An antibody Fv against the N-terminal domain of a GspE-type protein

The binder covered a largely helical surface of the target, a GspE N-terminal domain-containing type II secretion system protein from Spirochaetota. Acidic side chains lay among hydrophobic ones there, with short loops linking the helices. All structures and binding outcomes described here were computed, and none was measured.

Target sequence: MKKKPAASRIGETLVRIGAMTEAQVKEVLYIQREKYNFEKMFGEIALELQLVDQETIEKILSGAYASPPGSP

Starting Fv: VH: QVQLVQSGAEVKKPGSSVKVSCKASGGTDSTIAISWVRQAPGQGLEWMGWIRAFSDSTNYAQKFQGRVIITADESSNTAYMELNSLKSEDTAVYYCAKPIPRRDSDGRPYATRALDIWGQGTMVTVSS VL: DIVLTQTPLSLPVSLGDQASISCRSSQSLVDINGNNYLHWYLQKPGQSPKLLIYKASNRASGVPDRFSGSGSGTDFTLKISRVEAEDLGVYFCSQSTINTPLTFGAGTKLELK

Modelled complex:
Amino acid sequence: MKKKPAASRIGETLVRIGAMTEAQVKEVLYIQREKYNFEKMFGEIALELQLVDQETIEKILSGAYASPPGSP
Amino acid sequence: QVQLVQSGAEVKKPGSSVKVSCKASGGTDSTIAISWVRQAPGQGLEWMGWIRAFSDSTNYAQKFQGRVIITADESSNTAYMELNSLKSEDTAVYYCAKPIPRRDSDGRPYATRALDIWGQGTMVTVSS
Amino acid sequence: DIVLTQTPLSLPVSLGDQASISCRSSQSLVDINGNNYLHWYLQKPGQSPKLLIYKASNRASGVPDRFSGSGSGTDFTLKISRVEAEDLGVYFCSQSTINTPLTFGAGTKLELK
Repeated sequence: MKKKPAASRIGETLVRIGAMTEAQVKEVLYIQREKYNFEKMFGEIALELQLVDQETIEKILSGAYASPPGSP
Repeated sequence: QVQLVQSGAEVKKPGSSVKVSCKASGGTDSTIAISWVRQAPGQGLEWMGWIRAFSDSTNYAQKFQGRVIITADESSNTAYMELNSLKSEDTAVYYCAKPIPRRDSDGRPYATRALDIWGQGTMVTVSS
Repeated sequence: DIVLTQTPLSLPVSLGDQASISCRSSQSLVDINGNNYLHWYLQKPGQSPKLLIYKASNRASGVPDRFSGSGSGTDFTLKISRVEAEDLGVYFCSQSTINTPLTFGAGTKLELK
């Protein structure tokens, strides 16, 4: 089973904890791909759009909201 | 720093439409997020909707759904709000407003979700 | 929609008085990290609104330290320790909780007695 990209896992976590919607995550990924050619991080774009704050991104990156073992 | 400059005042007849422009000038970030807020004479503030220009993502307040169209032209840093089927109760000052990305003393970005910068307002008068 | 109820709607003061304005929300404005997405704006006569306080208690750039915000969840307060002439106008609270429309309180007019 392939590992998902880190940006996709952050998006899934943000939806799971209620910090962003699936539509908002798709929008950030669209901007990251189409505007920045993946040269800007997901979290930076989400912050610039006022969708999430830095504290939430930092907690996700530190593992604070990690999925249960065996999740996809 | 960043300024939002709006188009001039308008006088409209009932049943017509108005399109107000909002141009961002100065140092804006690469992602435009513009809200529209109106204020009838002597009344409070009423949020109408927002747009994010690059993604062309919009959200409208329920009250204005079907009558408001918010658009943007990222190449000119300009957002537009069009309100259709005007009535006398649409007489108001119309503002555009946006957040500014902020950084703490360590240079780390953070979000306020507040409306940091406001345009000067556009008076729209709807009368026979 | 989240309803914000401001009290009082009119607040007559003398210069130098302390002023206190309340904003009550119909539902909690706190996020998973404890941030309250409640903001305060001042609209002086003939001007656009200006951000004073963001996220309940943080002063925006250039806002004097006589302005302070407090509260959490559903009950919030803006205080002005010593009212000056430039502070007169209408104060609005506003919320920007994710996935809901932005809403504003009805405003509190701070005016001279």

The prefixes H: and L: mark the binder's heavy and light chains, and unprefixed residues belong to the target. Numbering is sequential along each chain. Each design was compared with its parent, the best design up to that point.

The first design combined H:F54D/H:P99S. In CDR-H2, H:Phe54 had rested against Tyr30, Ile31, Glu34 and Lys35, while H:Pro99 in CDR-H3 lay against Gln50. Predicted binding dropped sharply, and no reliable pose emerged. Exchanging an aromatic ring for a carboxylate near Glu34 was a plausible cause, but the loss of the proline could also have contributed.

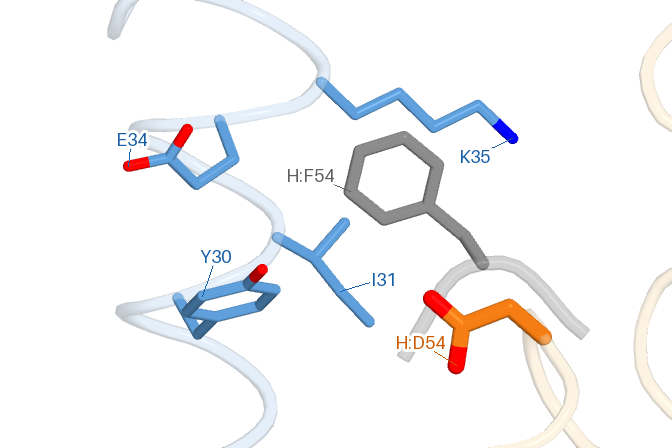
H:F54D beside Tyr30, Ile31, Glu34 and Lys35, with the old side chain gray, the new one orange and target residues blue. The close-ups each come from a single predicted structure, whose polar contacts are dashed; some don't hold up in repeat predictions, and the text doesn't count them.

H:S57D changed a CDR-H2 serine that only grazed Glu27. With this replacement, the modelled association seemed to deteriorate severely. The complex could not be placed with confidence. An aspartate here would probably repel Glu27 and might disturb its salt bridge with H:Arg52.

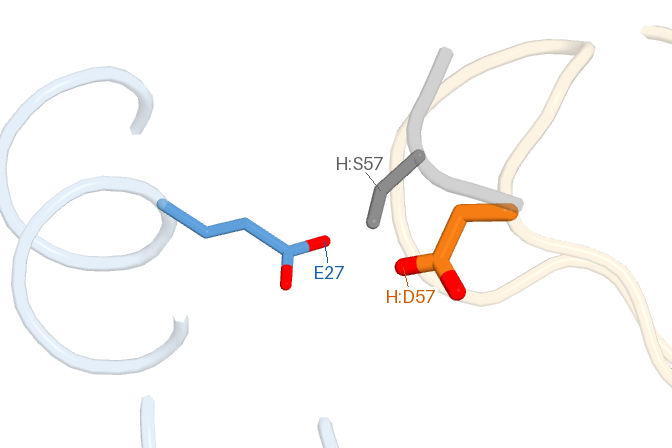
H:S57D beside Glu27.

L:N99H altered a CDR-L3 asparagine that leaned on Thr21. Of parent and variant, neither was predicted to be the better binder. The histidine made only a glancing contact with Gly18, which suggested that the Thr21 contact was dispensable.

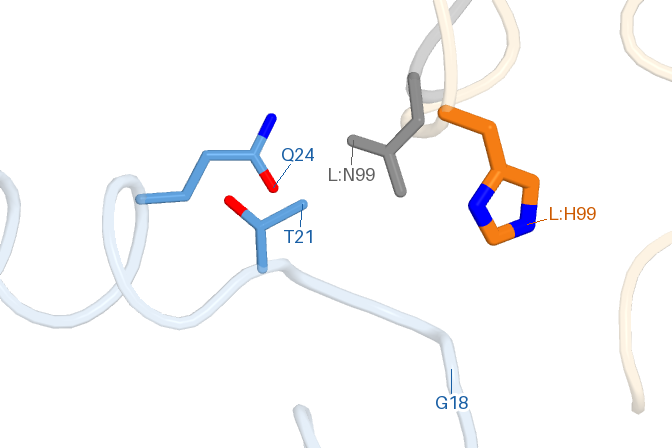
L:N99H with Gly18, Thr21 and Gln24.

H:I32S replaced a CDR-H1 isoleucine that had no steady contact with the target. In a word, the predicted outcome was better, and this design became the parent. The serine just reached Glu48. H:Ser30 gained a hydrogen bond to Lys35, while bonds from H:Arg113 to the Leu51 backbone and from L:Asn33 to Tyr65 disappeared. These exchanges did not clearly explain the gain, though a smaller residue may have let the loop settle differently.

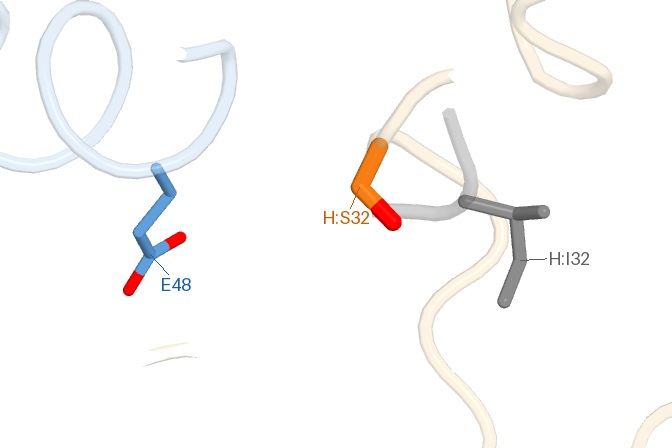
H:I32S beside Glu48.

H:F54N removed the ring that lay across Tyr30, Ile31, Glu34 and Lys35. Relative to the parent, it weakened the predicted association, and the model offered no dependable pose. Since a neutral amide also fared poorly here, lost hydrophobic surface seemed a better explanation than charge alone. A ring can cover both an isoleucine and the aliphatic stem of a lysine, as a short polar side chain cannot.

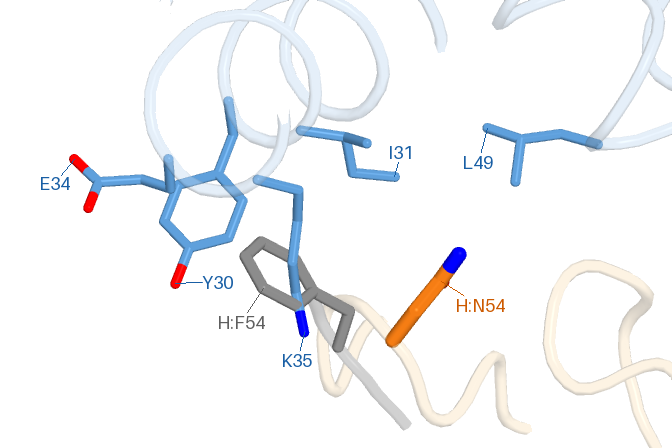
H:F54N with Tyr30, Ile31, Glu34, Lys35 and Leu49.

H:R52V shortened the CDR-H2 arginine that pressed against Glu27 and Leu49 and formed a salt bridge with Glu27. Computed binding fell steeply, leaving the pose uncertain. Valine had neither the reach nor the positive charge of arginine, and probably left Glu27 without its main partner.

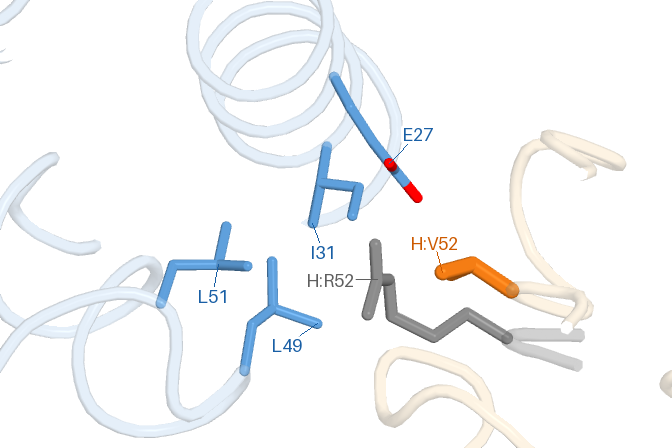
H:R52V with Glu27, Ile31, Leu49 and Leu51.

L:N99S changed an asparagine that, in the current parent, hydrogen-bonded to Gln24. The modelled association seemed to deteriorate. Serine only brushed Thr21, and L:Asn33 lost a bond to Asp53, although new contacts appeared with Tyr30, Leu51 and Lys59. Serine may have been too small for the site. Histidine had been tolerated with little contact, however, so the missing Gln24 bond was not a complete explanation.

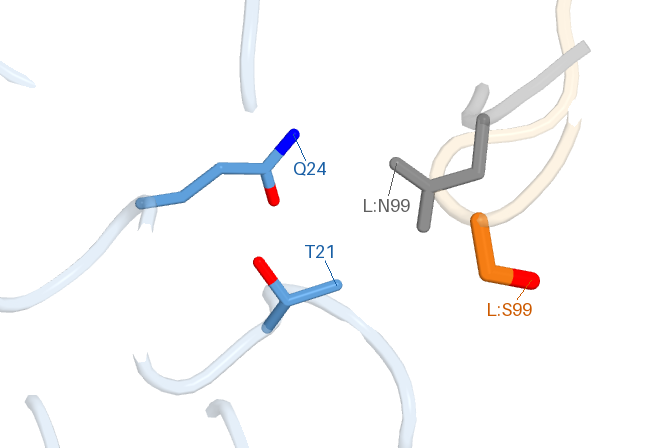
L:N99S with Thr21 and Gln24.

L:N35Y enlarged a CDR-L1 residue that hydrogen-bonded to Asp53 and Glu55. Neither parent nor variant was clearly the stronger binder in the prediction. The tyrosine lay against both acids and kept a bond to Glu55, while H:Arg113 regained its bond to the Leu51 backbone. The added contact perhaps offset the lost bond to Asp53.

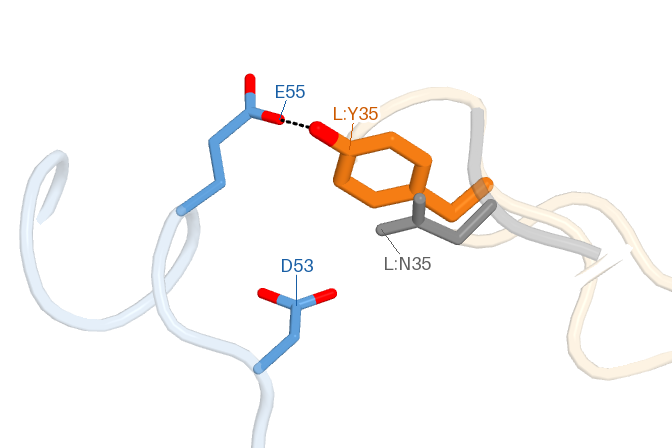
L:N35Y with Asp53 and Glu55.

H:P101V replaced a CDR-H3 proline that made no lasting contact with the target. The computed verdict was better, and the replacement was carried forward alongside H:I32S. Valine settled against Glu48, L:Ile32 met Ile17, and L:Asn33 traded a bond to Asp53 for one to Tyr65. The new packing, or a backbone freed from the proline ring, may have outweighed the approach of H:Asp29 to the like-charged Glu48.

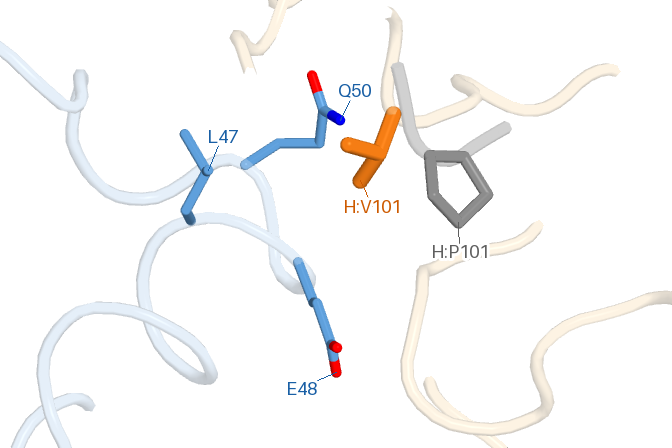
H:P101V with Leu47, Glu48 and Gln50.

H:R52W put an indole in place of the arginine that touched Leu49 and paired with Glu27. Relative to the parent, it greatly weakened the modelled association. Tryptophan contacted Glu27, Leu49 and Leu51, but the salt bridge was gone and H:Ser55 no longer lay against Glu27. A salt bridge gained between H:Glu74 and Lys35 did not compensate. With small and large hydrophobic residues both faring badly, the positive charge appeared to be what mattered.

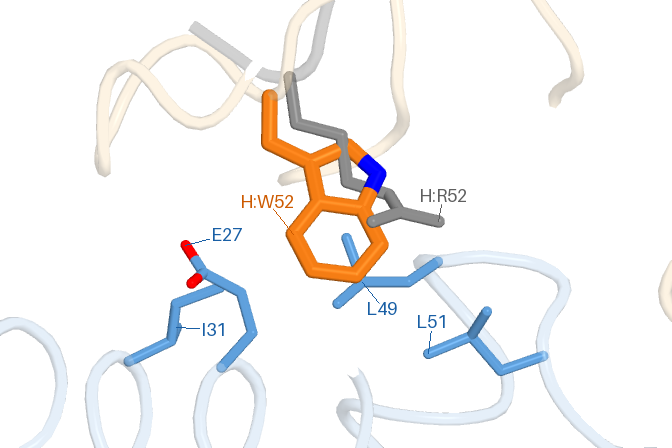
H:R52W with Glu27, Ile31, Leu49 and Leu51.

H:P109Q changed a CDR-H3 proline that sat against Leu47. Predicted binding stayed about level, and the parent was retained. Glutamine kept the Leu47 contact and added a hydrogen bond from its backbone to Gln54. That bond may have been offset by the greater flexibility of a loop without the proline.

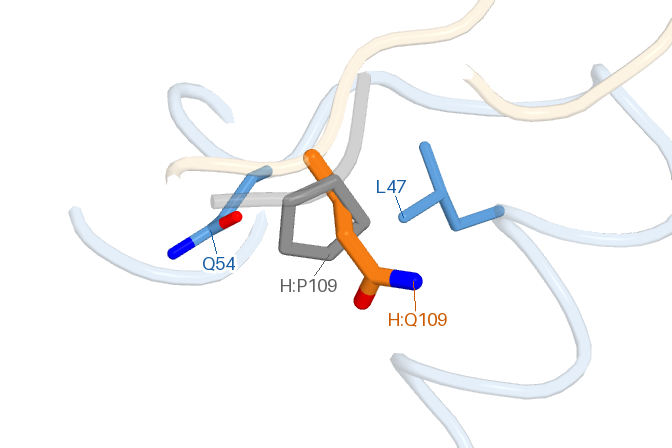
H:P109Q with Leu47 and Gln54.

L:Y37K replaced a CDR-L1 tyrosine that hydrogen-bonded to Asp53. The computed association seemed to hold. Lysine found no steady partner despite the nearby acid, suggesting that the tyrosine's bond contributed little.

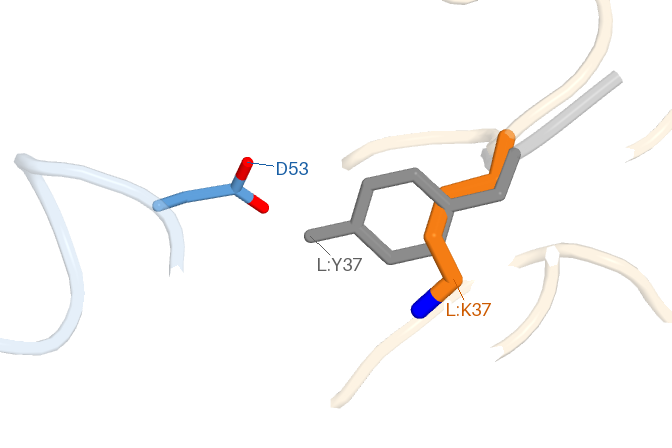
L:Y37K beside Asp53.

H:S32A/H:P109I changed both the serine that skimmed Glu48 and Leu49 and the proline against Leu47. Neither this design nor the parent had a clear predicted advantage. Alanine made the same faint contacts as serine, while isoleucine touched Glu44 and Leu47 and bonded to Gln54 through its backbone. H:Arg103 gained salt bridges to Glu44 and Glu48, but L:Ile32 left Ile17. The richer contacts did not explain the level result, and the two replacements could have masked each other.

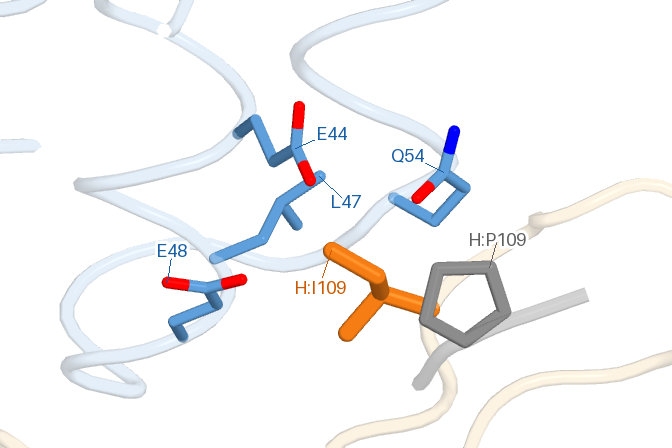
H:P109I with Glu44, Leu47, Glu48 and Gln54.

L:Y37W exchanged the tyrosine bonded to Asp53 for a larger ring. The predicted effect was, in a word, neutral. Tryptophan lay against Asp53 without the hydrogen bond, and L:Lys55 lost its salt bridge to that residue. As with lysine, the position seemed tolerant of quite different chemistry.

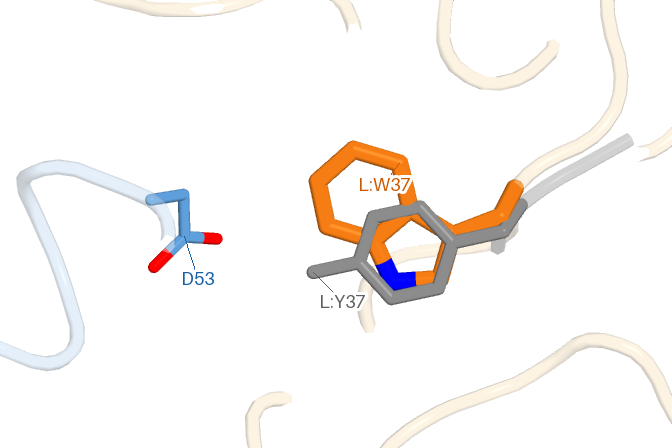
L:Y37W beside Asp53.

L:I98V trimmed a CDR-L3 isoleucine that rested on Ala19. Relative to the parent, it did not appreciably alter the modelled association. Valine only grazed Ala19 and Gln24. H:Arg113 lost its packing against Gln50, while H:Asp29 moved away from Glu48, so small losses and gains may have cancelled.

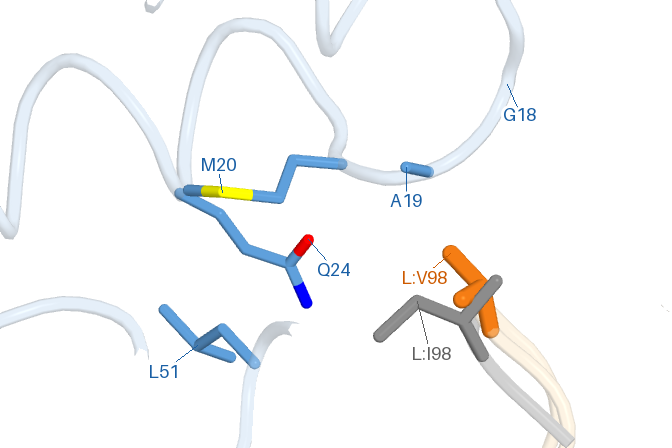
L:I98V with Gly18, Ala19, Met20, Gln24 and Leu51.

H:P109Q/H:Y110L changed neighbours in CDR-H3, where the proline lay against Leu47 and the tyrosine made marginal contact with it. Predicted binding rose, and both replacements were kept. H:Gln109 packed against Leu47, hydrogen-bonded to its backbone and formed main-chain bonds with Gln54, while H:Leu110 lightly touched Asp53. H:Thr31 shifted from Lys35 to Glu48 and Leu49, bonding to the Glu48 backbone. H:Ser30 lost its bond to Lys35, and H:Asp29 drew away from Glu48. Because H:P109Q alone had been neutral, the gain appeared to need H:Y110L, perhaps because leucine let the loop seat more closely. Whether H:Y110L would have sufficed alone was not tested.

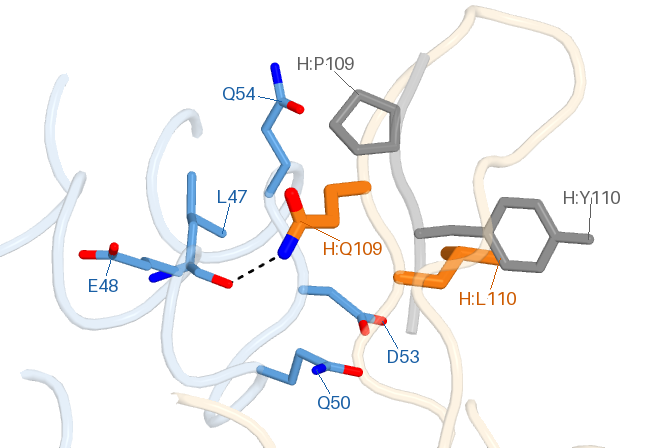
H:P109Q/H:Y110L with Leu47, Glu48, Gln50, Asp53 and Gln54, the old binder laid onto the new pose.

The best design overall thus carried H:I32S/H:P101V/H:P109Q/H:Y110L. It was predicted to bind far better than the starting Fv, although its modelled interface was only moderately confident.

Final Fv: VH: QVQLVQSGAEVKKPGSSVKVSCKASGGTDSTSAISWVRQAPGQGLEWMGWIRAFSDSTNYAQKFQGRVIITADESSNTAYMELNSLKSEDTAVYYCAKPIVRRDSDGRQLATRALDIWGQGTMVTVSS VL: DIVLTQTPLSLPVSLGDQASISCRSSQSLVDINGNNYLHWYLQKPGQSPKLLIYKASNRASGVPDRFSGSGSGTDFTLKISRVEAEDLGVYFCSQSTINTPLTFGAGTKLELK

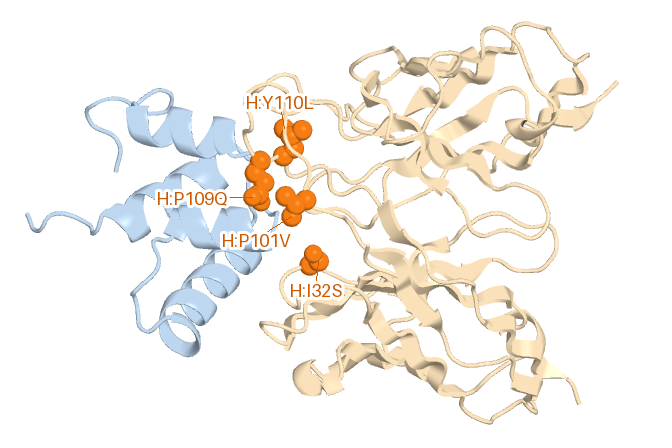
The whole final complex, with the target pale blue, the binder pale orange and side chains that differ from the start as orange spheres.

The predictions favored a binder anchored by CDR-H2. Glu27 called for a long, positively charged partner in H:Arg52, supported by the hydroxyls of H:Ser55 and H:Ser57. The patch formed by Ile31, Lys35 and Tyr36 suited the aromatic ring of H:Phe54. Hydrophobic residues at H:52, an acid at H:57 and short polar residues at H:54 were the choices to avoid.

Along the stretch from Leu47 to Gln54, the models favored backbone hydrogen bonds, supplied by H:Thr31, H:Ala111 and H:Gln109 when paired with H:Leu110. They also preferred a small residue at H:32 and valine over proline at H:101, possibly for loop shape, since neither was a main contact in the final complex. H:Arg108 and L:Lys55 met the charges of Glu58 and Asp53, and L:Ile32 and L:Asn33 covered Ile17, Thr56, Lys59 and Tyr65, though these positions were never varied. The light chain tolerated the replacements tried at L:35, L:37 and L:98, while at L:99 the predictions favored asparagine or histidine over serine.